Client: The target is a biotin/lipoyl-containing protein from Brumimicrobium mesophilum, possibly a single domain of it: MFNGQTRSTDTKDNAIAVEKVVHQKVDKNNPNEVGAPLHGSLSSILVKEGDKVSKNQGLFVIEVMKMGTTICVNVDGKIKKIYIKEGTVVYNDDLIVEMQTVPTATLF

The starting nanobody, numbered sequentially along its chain, is: QVQLVESGGGLVRTGGSLRLSCAASGSLSDFKYFKWYRQAPGLQREWIATILRNGLTMYASSVEGRFTGSRENEETVYLYLNNLEPEDTAVYYCEVYDSRRRDSYWGQGTQVTVSS

Modelled complex:
């Protein structure tokens, strides 16, 4: 999350800085957050917000040097939000998909 | 607009095999994947397989090792069902996502019935 969205308006460094897009990182304590396991291109998103998904179902593909790695769900659930669009370069632990799973009290 | 047609369902004994097909009529210029689902009576539709444009496949744990998906061409995919069990009885559907329209197309389904 960026505060002070006009940070580049009065930068007085005489070098031209290229702004880097910074993505939100996964919260390692939240099992519903699924992030990039490696640096690469987010080449495909295989689900839509609101989709009911099952274990082993693919969520997205990260491509590195024309080699694809598919990230799959580990538990049944529902797609709550997708944070990054196809074609975006992503870095380790960038948050890509947030899941919505059944609360523990309803697992019985 | 695209129509999907599933076929290849039928009645088969436990342990038997079937090949399902999903064929599109019309142009699927930008789709990235096909998915297979099934719906048993009284249950919600269940994802069972995804077939990517490059031929990579993924399977639900309930069918992994028994079902094999393959892509014939840009308009047709297959699902080979092996070692069928009565619990596999369902209507089988395919879905394709058209990214240009931002919408999915579904077929009418093909019935698979596995007898003891």
């Amino acid at each position: 999350m960026f505060n002070g969205q006009t940070r580049s308006t009065d930068t007085k460094d005489n070098a031209i800085a290229v702004e880097k897009v910074v993505h939100q990182k996964v919260d390692k304590n939240n099992p519903n957050e699924v992030g990039a396991p490696l640096h690469g291109s987010l080449s495909s998103i295989l689900v839509k917000e609101g989709d009911k998904v099952s274990k082993n179902q693919g969520l997205f593909v990260i491509e590195v040097m024309k080699m694809g790695t598919t990230i799959c769900v580990n538990v049944d659930g529902k797609i709550k939000k997708i944070y990054i669009k196809e074609g975006t370069v992503v870095y380790n632990d960038d948050l890509i998909v947030e899941m919505q799973t059944v609360p523990t009290a309803t697992l019985f | 607009q695209v129509q999907l047609v599933e076929s290849g369902g039928g009645l088969v004994r436990t342990g038997g095999s079937l090949r399902l097909s999903c064929a599109a009529s019309g142009s699927l210029s930008d789709f990235k994947y096909f998915k297979w689902y099934r719906q048993a009576p009284g249950l919600q539709r269940e994802w069972i397989a995804t077939i990517l444009r490059n031929g990579l496949t993924m399977y639900a744990s309930s069918v992994e090792g028994r079902f094999t998906g393959s892509r014939e061409n840009e308009e047709t995919v297959y699902l080979y069902l092996n070692n069928l069990e009565p619990e596999d009885t369902a209507v089988y559907y395919c879905e394709v996502y058209d990214s240009r329209r931002r919408d999915s197309y579904w077929g009418q389904g093909t019935q698979v019935t596995v007898s003891s």

Consultant: Every structure and every shift in binding here comes from computation, not experiment.

Client: What happens with Lys32Gln/Leu56Trp, in the nanobody's CDR1 and CDR2?

Consultant: The modelled interface deteriorates, so the starting design remains the incumbent. Lys32 forms a salt bridge with the target's Glu86, while Leu56 only grazes the target's Thr70. The mutant cannot be placed reliably, and either the lost charge or the bulky tryptophan could be responsible.

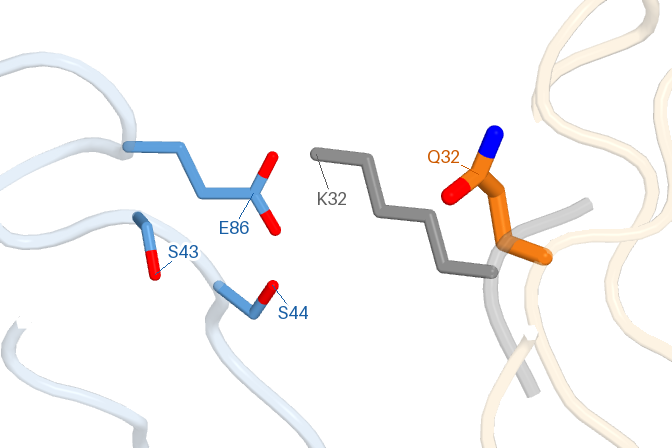
Lys32Gln overlaid on the earlier pose near target Ser43, Ser44 and Glu86, with the old side chain gray, the new one orange and target residues blue. Each close-up shows one of several predicted models, with close polar atoms joined by dashes; the text follows the consensus of the predictions, so the two can differ.

Client: And Leu56Glu/Tyr97His, in CDR2 and CDR3?

Consultant: Predicted affinity increases greatly, and this mutant becomes the incumbent. Glu56 hydrogen-bonds to the target's Thr70, which leucine's side chain cannot do. His97 gives up tyrosine's packing against the target's Lys48 and finds no consistent partner. The new bond may help, but neither change can be credited alone.

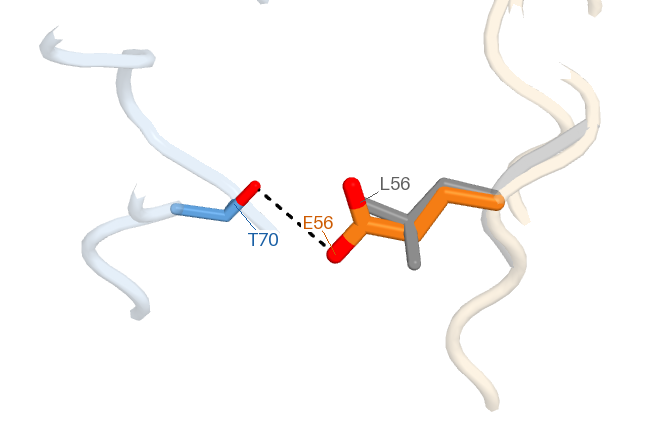
Leu56Glu beside target Thr70.

Client: What about Leu52Tyr in CDR2?

Consultant: It is expected to be a much weaker binder, and the incumbent stays. Leu52 rests against the target's Leu46, a natural hydrophobic pairing. With tyrosine there is no dependable pose, perhaps because the larger, rigid ring does not fit that space.

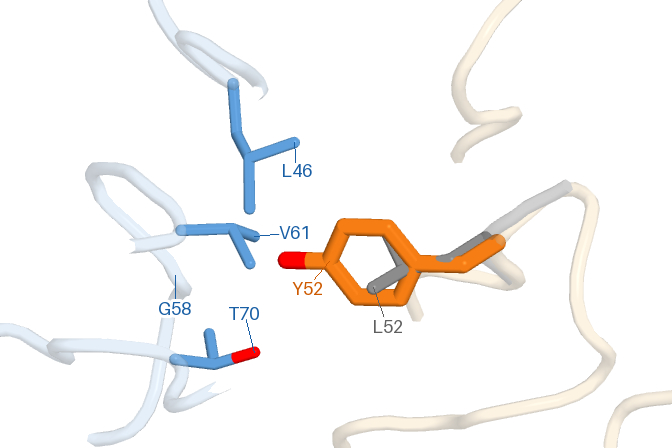
Leu52Tyr overlaid on the earlier pose, with target Leu46, Gly58, Val61 and Thr70.

Client: How does Ser104Ala in CDR3 fare?

Consultant: It is inferior by the score and is dropped. Ser104 just brushes the target's Lys48, and alanine keeps no regular contact. Serine's hydroxyl may be useful there, though so faint a contact explains little.

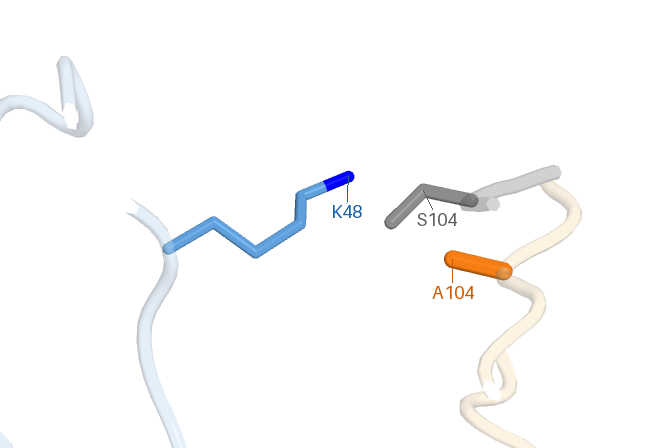
Ser104Ala near target Lys48.

Client: What does Leu52Val do?

Consultant: Predicted affinity decreases sharply, so Leu52 stays. Valine is still hydrophobic, but it is shorter and may not reach the target's Leu46; the model settles on no trustworthy arrangement. Taken with the tyrosine result, this suggests the position needs leucine's particular size and shape.

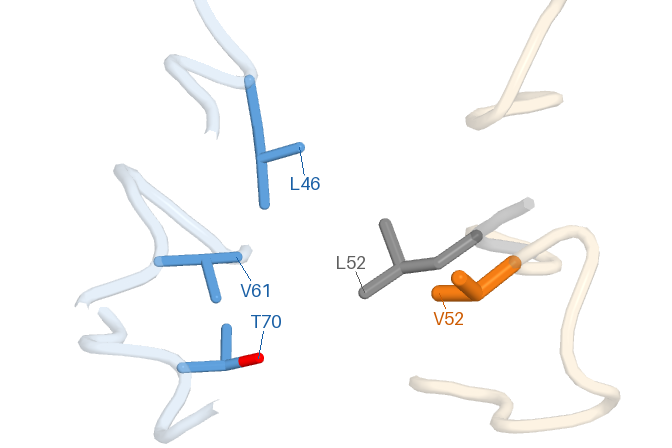
Leu52Val with target Leu46, Val61 and Thr70.

Client: Suppose it is combined with a CDR1 change, as Tyr33Arg/Leu52Val?

Consultant: The pair is far inferior by the score, and the incumbent holds. Tyr33 and Leu52 both lie against the target's Leu46, and with both replaced the binding mode is uncertain. Valine is already costly alone, so this says little about arginine.

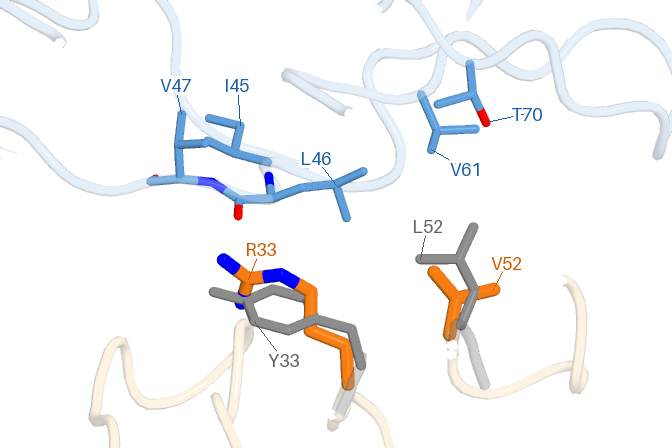
Tyr33Arg/Leu52Val overlaid on the earlier pose, with target Ile45, Leu46, Val47, Val61 and Thr70.

Client: Then Tyr33Arg by itself?

Consultant: The modelled interface deteriorates severely, and Tyr33 is kept. Its aromatic ring offers the target's Leu46 a broad nonpolar face. A flexible, charged arginine is probably a poor substitute, although the mutant's placement is too doubtful to show specific contacts.

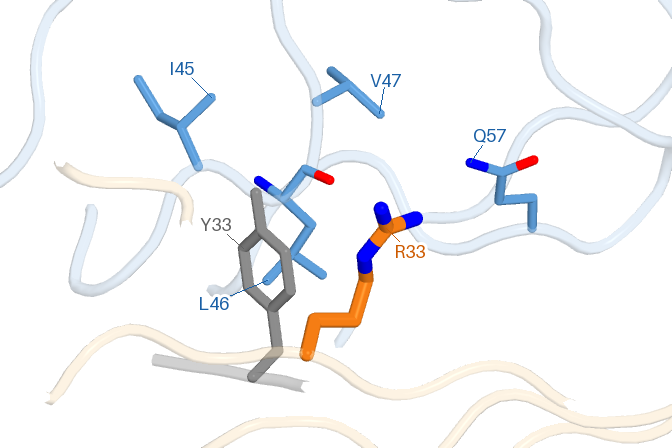
Tyr33Arg with target Ile45, Leu46, Val47 and Gln57.

Client: What comes of Lys32Arg?

Consultant: Predicted affinity is essentially unchanged, so the incumbent stands. In that design Lys32 no longer forms its salt bridge and only skims the target's Ser43, Ser44 and Glu86. Arginine holds no lasting contact. Elsewhere, the nanobody's Tyr33 gains packing with Ser44 and a hydrogen bond to the Ile45 backbone, and His97 bonds to Glu86, all without net benefit.

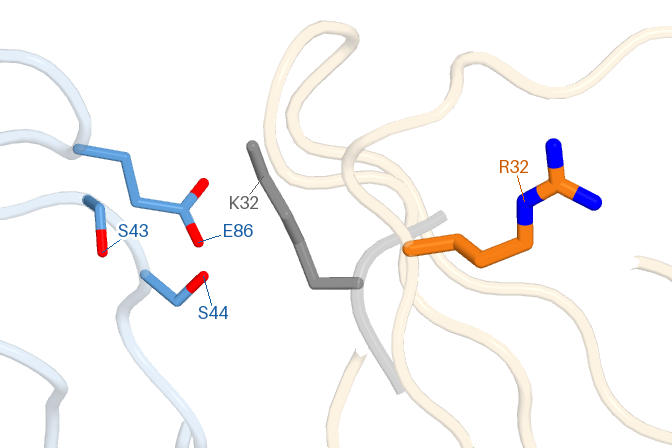
Lys32Arg near target Ser43, Ser44 and Glu86.

Client: And Lys32Ile at the same position?

Consultant: The modelled interface improves, making this the new incumbent. Isoleucine has no stable target contact either, but neighbouring Tyr33 now lies against the target's Ser44 and Ile45 and hydrogen-bonds to the Ile45 backbone. Framework Trp47 loses its contact with the target's Asn56. The benefit may be indirect, through the shape of CDR1, but arginine brings similar Tyr33 contacts without a gain, so they cannot be the whole explanation.

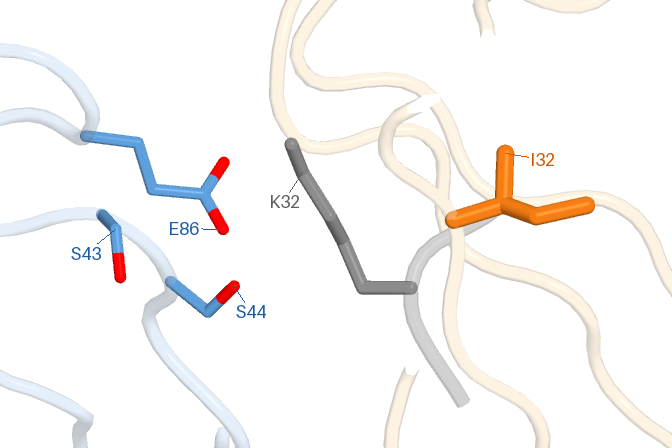
Lys32Ile near target Ser43, Ser44 and Glu86.

Client: How about Tyr33Phe/Glu56Ala?

Consultant: This mutant is expected to bind far more weakly and is set aside. In the incumbent, Tyr33 covers the target's Ser44, Ile45 and Leu46 and bonds to the Ile45 backbone, while Glu56 is only marginally in touch with Thr70. The mutant has no convincing pose. Phenylalanine keeps the ring but lacks the hydroxyl, a plausible cause, although the loss of Glu56 could also matter.

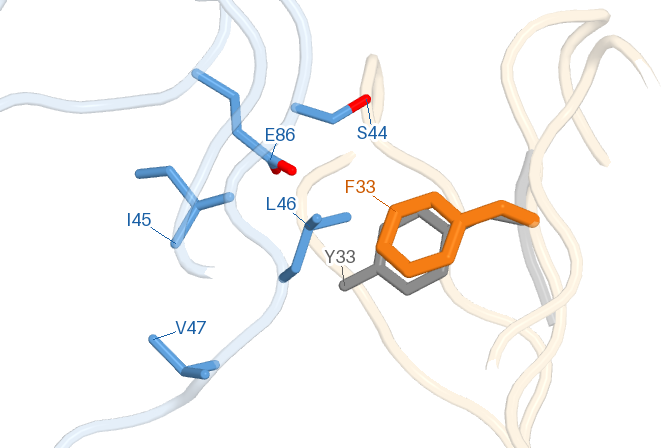
Tyr33Phe overlaid on the earlier pose, with target Ser44, Ile45, Leu46, Val47 and Glu86.

Client: What is the effect of Phe31Asn in CDR1?

Consultant: It is superior by the score and takes over as the incumbent. Phe31 leans on the target's Ser43, whereas Asn31 hydrogen-bonds to that residue's backbone. A small amide seems to suit this polar stretch of strand better than a hydrophobic ring.

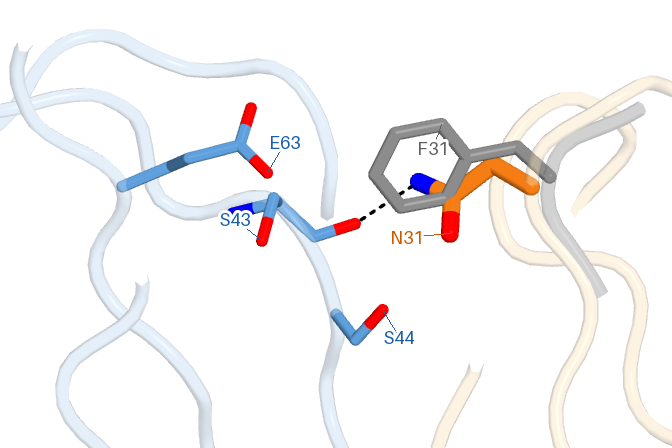
Phe31Asn with target Ser43, Ser44 and Glu63.

Client: And Glu95Gly in CDR3?

Consultant: Predicted affinity decreases steeply, so Glu95 remains. Its carboxylate forms a salt bridge with the target's Lys48, and glycine makes no persistent contact. Leaving that lysine without its acidic partner is the likely cost, and glycine may also loosen the base of the loop.

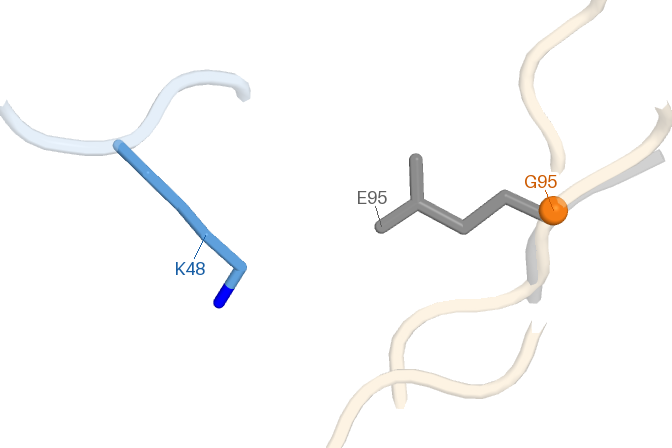
Glu95Gly beside target Lys48.

Client: What about Ser104Gly?

Consultant: The modelled interface deteriorates markedly, and the incumbent is retained. Serine's light touch on the target's Lys48 disappears, and the losses extend to CDR1: Asn31 loses its bond to the Ser43 backbone, and Tyr33 its packing with Ser44 and Ile45. Since alanine is also unfavorable, serine may help hold CDR3 in a shape that seats the rest of the nanobody.

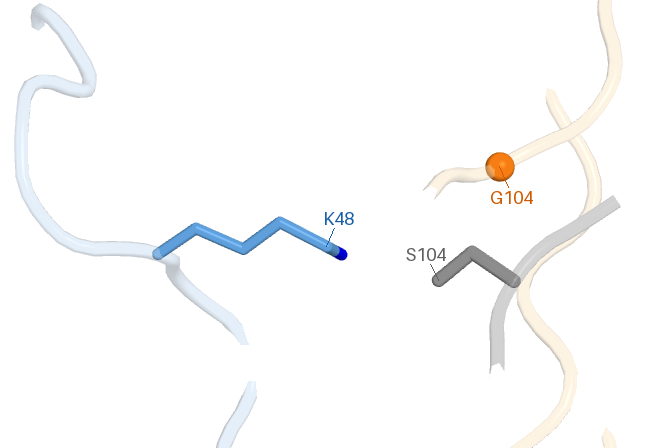
Ser104Gly near target Lys48.

Client: How does Ser99Asp, also in CDR3, compare?

Consultant: A much weaker binder is expected, so Ser99 stays. It nestles against the target's Ser44 and hydrogen-bonds to both Ser44 and Glu86. Aspartate would put a negative charge next to Glu86, and repulsion may be why no credible pose emerges.

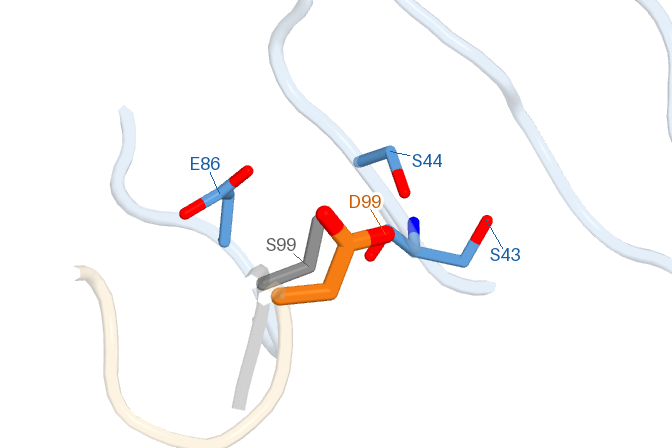
Ser99Asp overlaid on the earlier pose, with target Ser43, Ser44 and Glu86.

Client: What happens with Met58Asn in CDR2?

Consultant: By the score it is far inferior, leaving the incumbent in place. Met58 sits against the target's Thr70, while asparagine makes only glancing contact with the target's Asn56 and Gly58. The nanobody's Trp47 also comes away from Ser54. Methionine's long nonpolar chain probably fills a space that a short amide cannot.

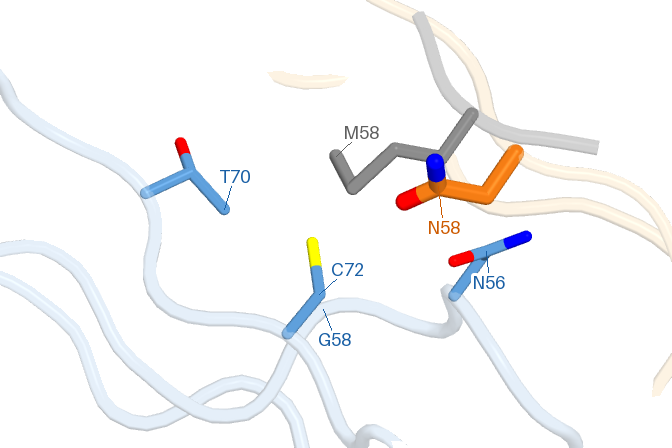
Met58Asn with target Asn56, Gly58, Thr70 and Cys72.

Client: And Ser99His?

Consultant: Predicted affinity decreases substantially, and the change is not kept. Histidine contacts the target's Ser44 and Glu86 and still bonds to Glu86, but the hydrogen bond to Ser44 is gone. In CDR1, Asn31 and Tyr33 lose their bonds to the target's backbone, and Tyr33 its packing with Ser44. A new bond from the nanobody's Tyr59 backbone to the target's Asn56 does not compensate. The larger ring may push CDR1 away from the strand.

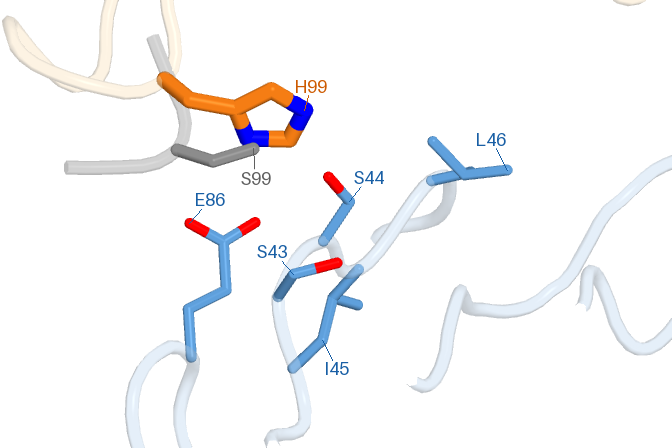
Ser99His with target Ser43, Ser44, Ile45, Leu46 and Glu86.

Client: What does Arg102Gly in CDR3 give?

Consultant: The modelled interface deteriorates heavily, so Arg102 is retained. It lies along the target's Lys85 and hydrogen-bonds to the Glu86 backbone. Glycine removes the like-charge pairing with Lys85, but also the packing and the bond, and its pose is unreliable. Those contacts, or the loop's firmness, apparently outweigh any repulsion.

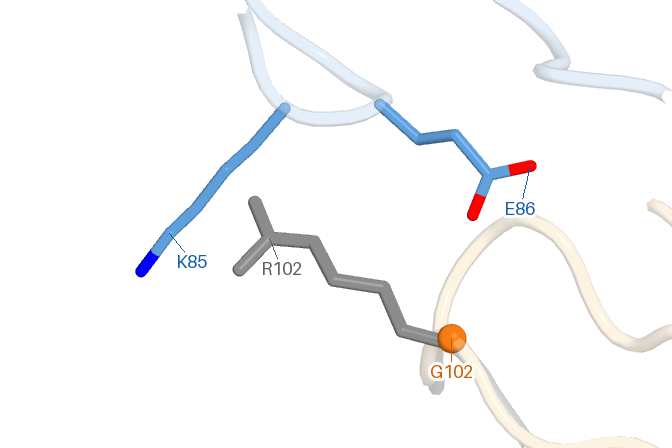
Arg102Gly overlaid on the earlier pose, with target Lys85 and Glu86.

Client: Which design is best overall?

Consultant: The one carrying Phe31Asn/Lys32Ile/Leu56Glu/Tyr97His. It is expected to be a much stronger binder than the starting nanobody, and its interface is modelled with confidence: QVQLVESGGGLVRTGGSLRLSCAASGSLSDNIYFKWYRQAPGLQREWIATILRNGETMYASSVEGRFTGSRENEETVYLYLNNLEPEDTAVYYCEVHDSRRRDSYWGQGTQVTVSS

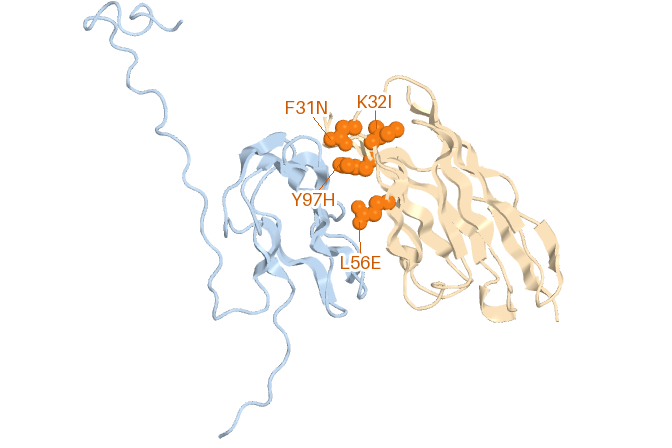
The whole final complex, with the target pale blue, the nanobody pale orange and the side chains that differ from the start as orange spheres.

Client: So what does this target want from a binder?

Consultant: The predictions favor a close fit along the target's Ser43 to Leu46, combining backbone hydrogen bonds with nonpolar cover for Leu46. The nanobody's Asn31, Tyr33 and Lys35 bond to the backbone of Ser43, Ile45 and Leu46 respectively, and Tyr33 and Leu52 cover the Leu46 side chain. Isoleucine is preferred to lysine or arginine at position 32, apparently indirectly.

In CDR3, they favor an acid at 95 for the target's Lys48, a small hydroxyl at 99 for Ser44 and Glu86, arginine at 102 along Lys85 and Glu86, and serine at 104. In CDR2, the long nonpolar Met58 suits the target's Thr70. Glu56 and His97 bond to Thr70 and Glu86 in the final model, but their benefit is seen only as a pair. Arg53's salt bridge to the target's Glu63 and Trp47's contacts with Ser54 and Gln57 complete the interface, though neither residue is varied.

The predictions argue against a larger or smaller side chain at 52, arginine at 33, an acid or a bulky ring at 99, a short polar residue at 58, and glycine at 95, 102 or 104.